# Side-chain swaps in a nanobody designed against a PIN domain nuclease

The target was a PIN domain nuclease from Pseudomonadota.

Target sequence: MDMRYVPDTNALIYLLDNRLAQPFPPGQYGYSVITEIELLSWPKMQPQTEGHCRDLLATMHRIELDAPIRETTITLRREHRLKLPDALIAACAIHFDAILLTNDQRLSNIPDLHCQPLELKSA

Starting nanobody, numbered sequentially: EVQLQASGGGFVQPGGSLRLSCAASGSSSIIFIVGWFRQAPGKEREFVSAINLAIAGDSYYADSVKGRFTISRDNSKNTVYLQMNSLRAEDTATYYCAPLKSMSNPGDVDYWGQGTQVTVSS

No binder described here was made or assayed; all structures and binding effects were computed.

## p.Ser28Tyr/p.Ile30Phe

In the binder's CDR1, Ser28 had no stable target contact and Ile30 rested against target Leu16. After these swaps, the binder showed a predicted gain in affinity over the starting sequence, and this variant became the parent sequence.

Phe30 kept target Leu16, reached Thr49 and His52, and formed a backbone hydrogen bond to His52. Binder Lys101 in CDR3 also met target Asp55. Tyr28 found no lasting partner, so broader coverage by the Phe30 ring was the likelier, though unisolated, cause.

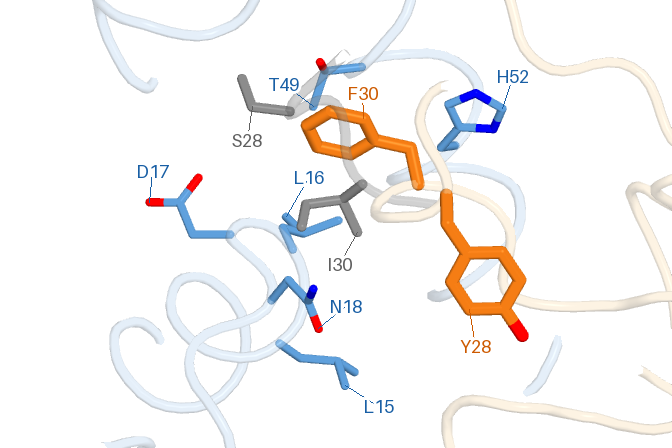
p.Ile30Phe and p.Ser28Tyr near target Leu16, Asn18, Thr49 and His52, with old side chains gray, new ones orange and target residues blue. Each close-up shows one of several predicted models, with close polar atoms joined by dashes; the description keeps to bonds found in a majority of the models.

## p.Phe30Glu/p.Ala56Gly

Binder Phe30 lay against target Leu16, Thr49 and His52, while CDR2 Ala56 touched target Pro23 and Pro26 and hydrogen-bonded to Phe24, backbone to backbone. Modeling suggested that the binder lost much of its affinity.

No reliable pose emerged. A charge beside target Leu16 may have been costly, and glycine may have loosened the loop.

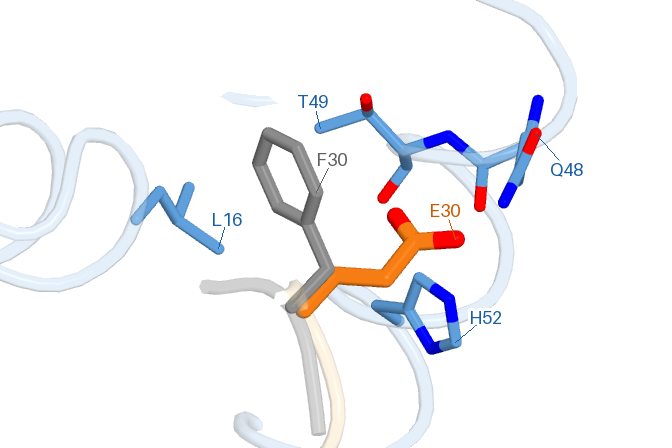
p.Phe30Glu, laid onto the parent pose, with target Leu16, Gln48, Thr49 and His52.

## p.Ala54Val/p.Ala56Val

Both CDR2 alanines hydrogen-bonded to the backbone of target Phe24, and Ala54 also touched target Leu15. With two valines swapped in, the binder ended up far weaker in the prediction.

Its placement was uncertain. Two branched side chains might have crowded this close backbone pairing.

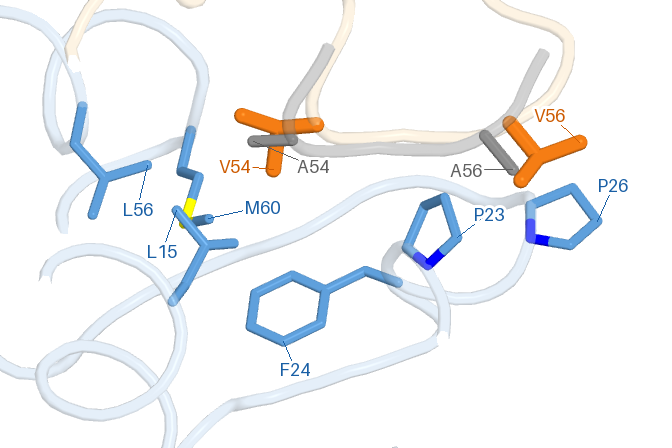
p.Ala54Val and p.Ala56Val with target Leu15, Pro23, Phe24 and Pro26.

## p.Asn52Ile/p.Ile55Tyr

In CDR2, Asn52 grazed target Thr59 and Ile55 leaned on target Tyr29. Judged against the parent sequence, this variant's predicted hold was looser.

No dependable binding geometry was found. A bulky ring may have fitted poorly beside target Tyr29, although losing the polar Asn52 could also have mattered.

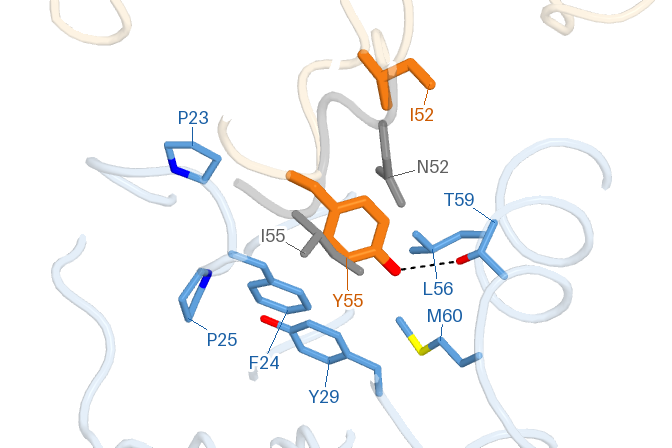
p.Ile55Tyr and p.Asn52Ile with target Phe24, Tyr29 and Thr59.

## p.Ala54Trp/p.Ala56Asp

These swaps replaced the binder alanines that flanked target Phe24 and touched Leu15, Pro23 and Pro26. Computed binding was much lower.

The variant could not be placed with confidence. Tryptophan was plausibly too large, and aspartate too polar beside the target prolines.

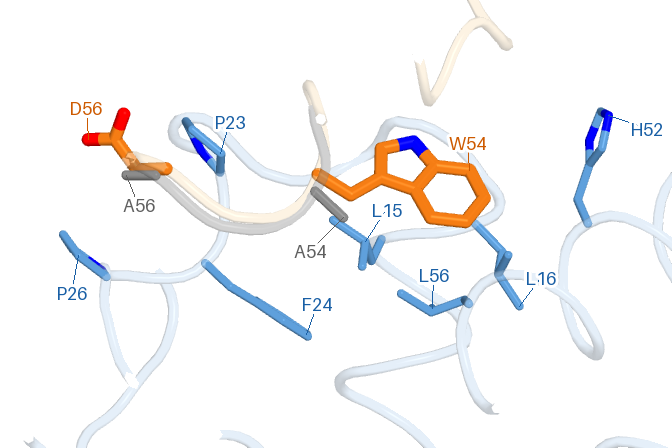
p.Ala54Trp and p.Ala56Asp with target Leu15, Pro23, Phe24 and Pro26.

## p.Phe30Tyr/p.Ala54Val

Binder Phe30 covered target Leu16, Thr49 and His52, and Ala54 met target Leu15 and Phe24. Versus the parent sequence, this variant was predicted to be the weaker binder.

Without a trustworthy pose, the cost could not be assigned to either the added hydroxyl or the valine.

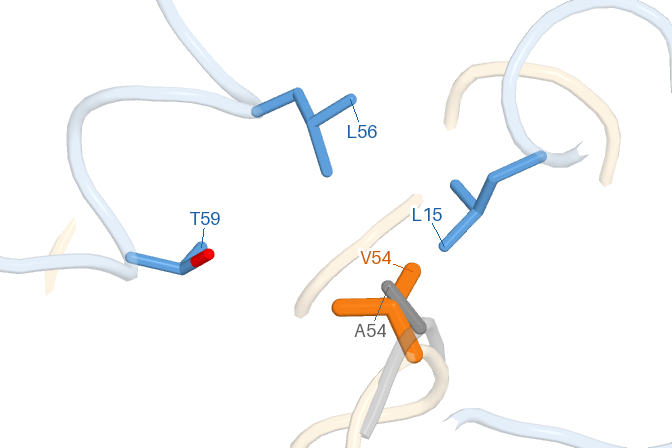
p.Ala54Val with target Leu15, Leu56 and Thr59.

## p.Phe32Leu/p.Ala54Val

CDR1 Phe32 sat against target Leu15, Leu16, His52 and Leu56, and binder Ala54 adjoined target Leu15 and Phe24. After these swaps, the binder showed a large predicted gain in affinity, and the variant became the parent sequence.

The pose shifted. Leu32 now lay against target Asp55 and Thr59, while Val54 preserved the alanine's contacts. Binder Tyr28 reached target Asn18, and Phe30 left Thr49. The smaller leucine may have let the binder settle differently against the target helix, although its effect was not isolated.

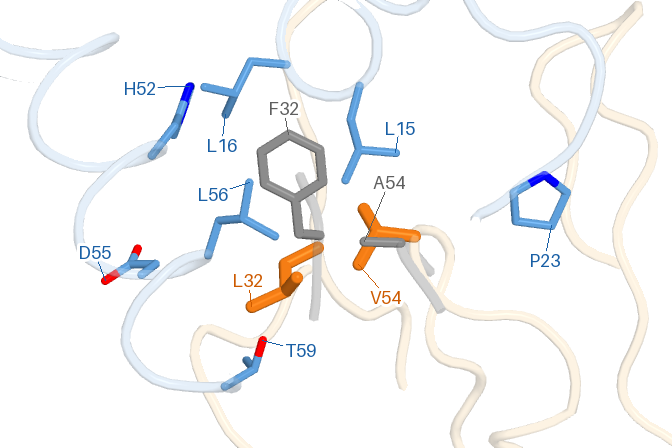
p.Phe32Leu and p.Ala54Val with target Leu15, His52, Asp55, Leu56 and Thr59.

## p.Ser29Lys/p.Phe30Ile

In CDR1, Ser29 brushed target Gln48 and His52, and Phe30 pressed on target Leu16 and His52. Modeling suggested that the binder lost affinity sharply.

Lys29 made no persistent contact, and Ile30 kept the phenylalanine's partners. The contacts thus explained little, though isoleucine may have covered the same surface less fully.

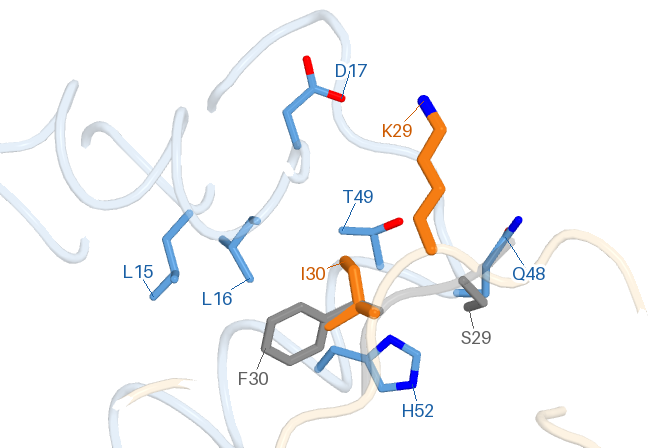
p.Phe30Ile and p.Ser29Lys with target Leu16, Gln48 and His52.

## p.Tyr28Phe/p.Phe30Ser

Binder Tyr28 rested on target Asn18, and Phe30 on target Leu16 and His52. With these swaps, the binder ended up much weaker by prediction.

No convincing pose was obtained. Tyr28 gave up only a hydroxyl, so the loss of the whole Phe30 ring seemed the likelier cause.

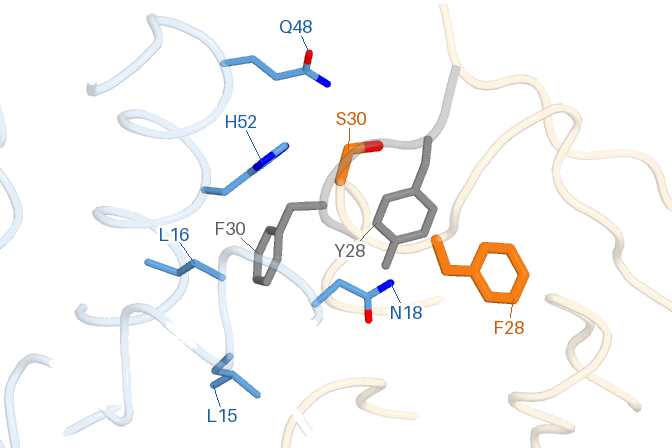
p.Phe30Ser and p.Tyr28Phe with target Leu16, Asn18 and His52.

## p.Phe30Leu/p.Ile55Tyr

Binder Phe30 contacted target Leu16 and His52, and Ile55 contacted target Tyr29. Judged against the parent sequence, the modeled hold was far looser.

The pose was unresolved. Both swaps preserved largely nonpolar side chains, suggesting that shape mattered at one or both positions.

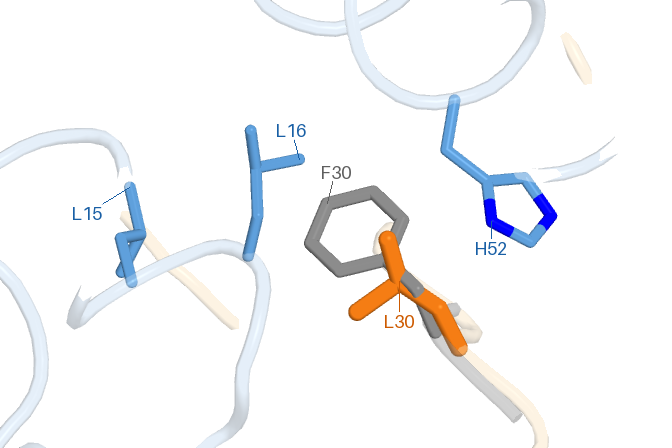
p.Phe30Leu, laid onto the parent pose, with target Leu15, Leu16 and His52.

## p.Leu53Ile/p.Ile55Trp

CDR2 Leu53 only skimmed target Pro23, whereas Ile55 nestled against target Tyr29. Predicted binding was much lower.

As with both variants carrying Tyr55, no reliable pose emerged. This was consistent with limited room for an aromatic ring there, though p.Leu53Ile may have contributed.

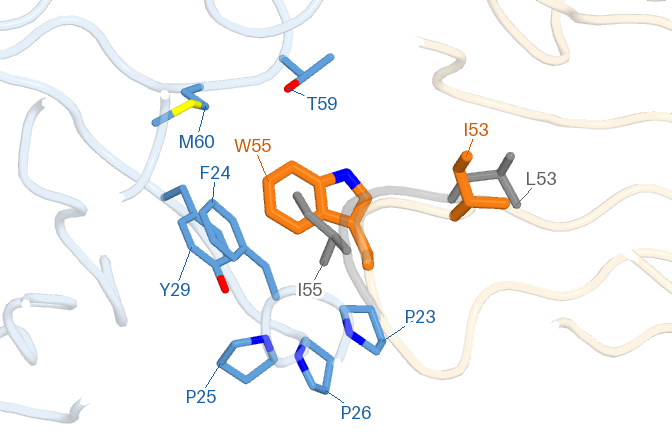
p.Ile55Trp and p.Leu53Ile with target Pro23, Phe24 and Tyr29.

## p.Ser29Tyr/p.Leu32Ser

Binder Ser29 lightly touched target Gln48 and His52, and Leu32 lay on target Asp55 and Thr59. Versus the parent sequence, this variant was expected to be the weaker binder.

The new tyrosine packed against target Gln48 and His52, binder Val54 reached target Leu56, and binder Asn78 hydrogen-bonded to target Asn18. However, Ser32 had no stable contact, and binder Lys101 left target Asp55. Losses around Asp55 apparently outweighed the additions.

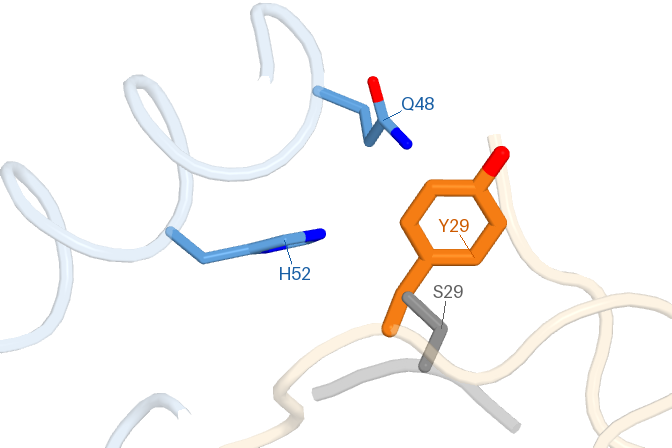
p.Ser29Tyr with target Gln48 and His52.

## p.Val54Ala/p.Asp58Glu

In CDR2, Val54 touched target Leu15 and hydrogen-bonded to the Phe24 backbone, while Asp58 had no lasting contact. After these swaps, the binder showed a predicted gain in affinity, and the variant became the parent sequence.

Ala54 retained both interactions, and Glu58 just reached target Gly27. These small differences did not clearly explain the gain; alanine may have eased the backbone pairing.

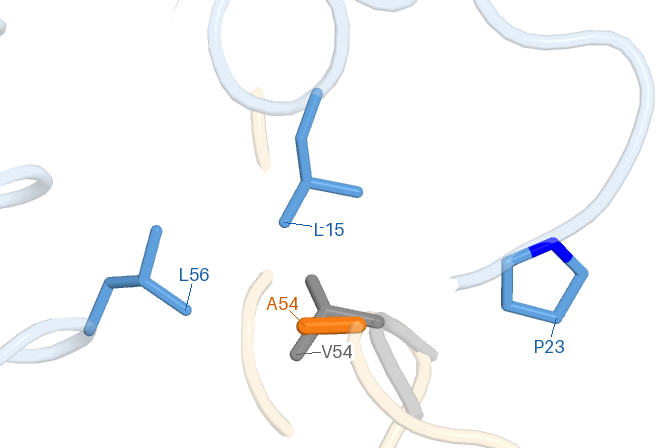
p.Val54Ala with target Leu15, Pro23 and Leu56.

## p.Phe30Ile/p.Ala54Val

Binder Phe30 now spanned target Leu15, Leu16 and His52, and Ala54 still met target Leu15 and Phe24. Modeling suggested that the binder lost a great deal of affinity.

Ile30 kept target Leu16 and His52 but not Leu15, and binder Lys101 lost target Asp55. Val54 added target Leu56, and binder Ala56 added target Pro23. Because an earlier parent sequence had accommodated Val54, removal of the ring was the more probable cause.

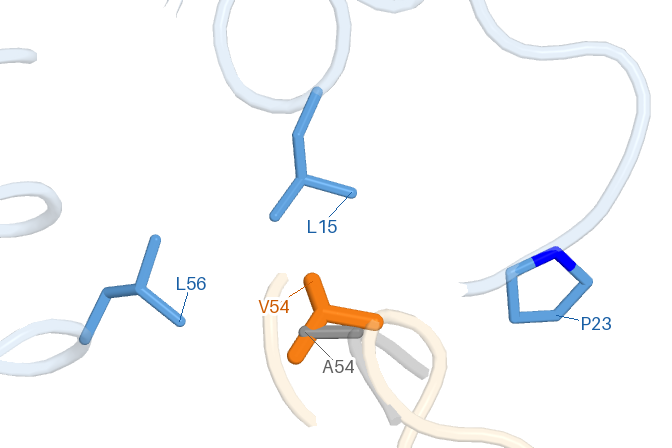
p.Ala54Val with target Leu15, Pro23 and Leu56.

## p.Leu53Ile/p.Gly57Asp

In CDR2, Leu53 made glancing contact with target Pro23, and Gly57 had no steady partner. With these swaps, the binder ended up far weaker in the model.

Ile53 still grazed target Pro23, and Asp57 brushed target Pro26. The contacts did not account for the loss, which may have reflected strain in the loop.

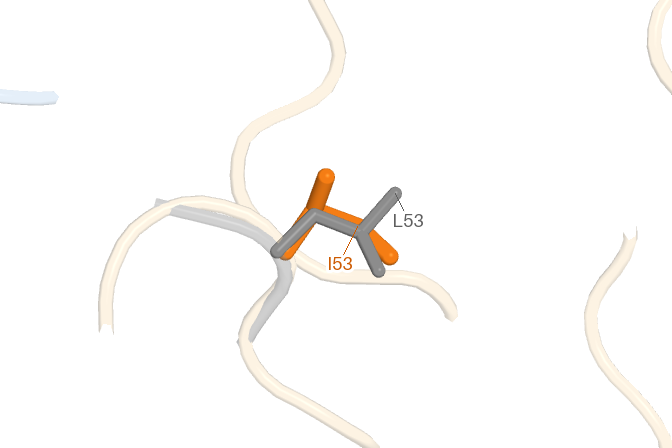
p.Leu53Ile, with no target residue close enough to be drawn.

## p.Phe30Ile/p.Ala56Pro

Binder Phe30 covered target Leu15, Leu16 and His52, and Ala56 hydrogen-bonded to the backbone of target Phe24. Judged against the parent sequence, the predicted hold was far looser.

No credible pose was found. Proline lacks a backbone NH and restricts the chain, so it may have disrupted the Phe24 pairing, compounding the loss of the ring.

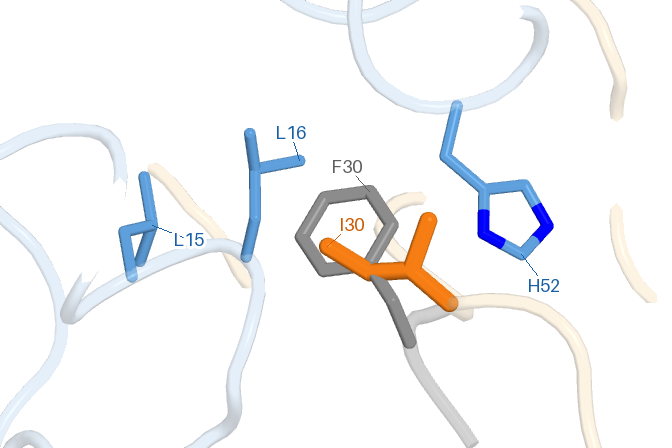
p.Phe30Ile, laid onto the parent pose, with target Leu15, Leu16 and His52.

## Final sequence and interface preferences

The best design carried p.Ser28Tyr/p.Ile30Phe/p.Phe32Leu/p.Asp58Glu. It had a confidently modeled interface and was predicted to bind far better than the starting nanobody.

Final sequence: EVQLQASGGGFVQPGGSLRLSCAASGSYSFILIVGWFRQAPGKEREFVSAINLAIAGESYYADSVKGRFTISRDNSKNTVYLQMNSLRAEDTATYYCAPLKSMSNPGDVDYWGQGTQVTVSS

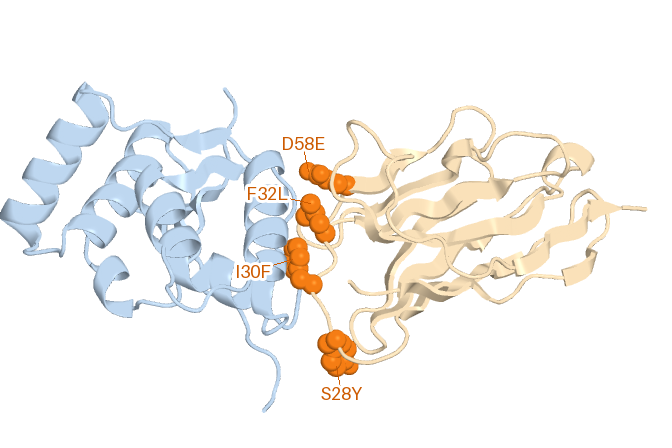
The final complex, with the target pale blue, the binder pale orange and side chains differing from the start as orange spheres.

The predictions favored nonpolar CDR1 side chains against the target's helices: phenylalanine at binder position 30, over target Leu15, Leu16 and His52, and leucine at 32, against target Asp55 and Leu56. In CDR2, they favored small residues at 54 and 56, pairing with the backbone of target Phe24, and isoleucine at 55, against target Tyr29. Alanine suited both 54 and 56, although valine was tolerated at 54. Binder Arg73, Asn75 and Lys101 completed the interface at target Pro23, Gln22 and Asp55, respectively, but were never varied.

The predictions disfavored replacing Phe30, placing serine at 32, adding aromatic bulk at 54 or 55, and changing Ala56. The variants with Ile53 or Asp57 also fared poorly. Because every swap was made alongside another, these preferences remained inferences about the individual positions.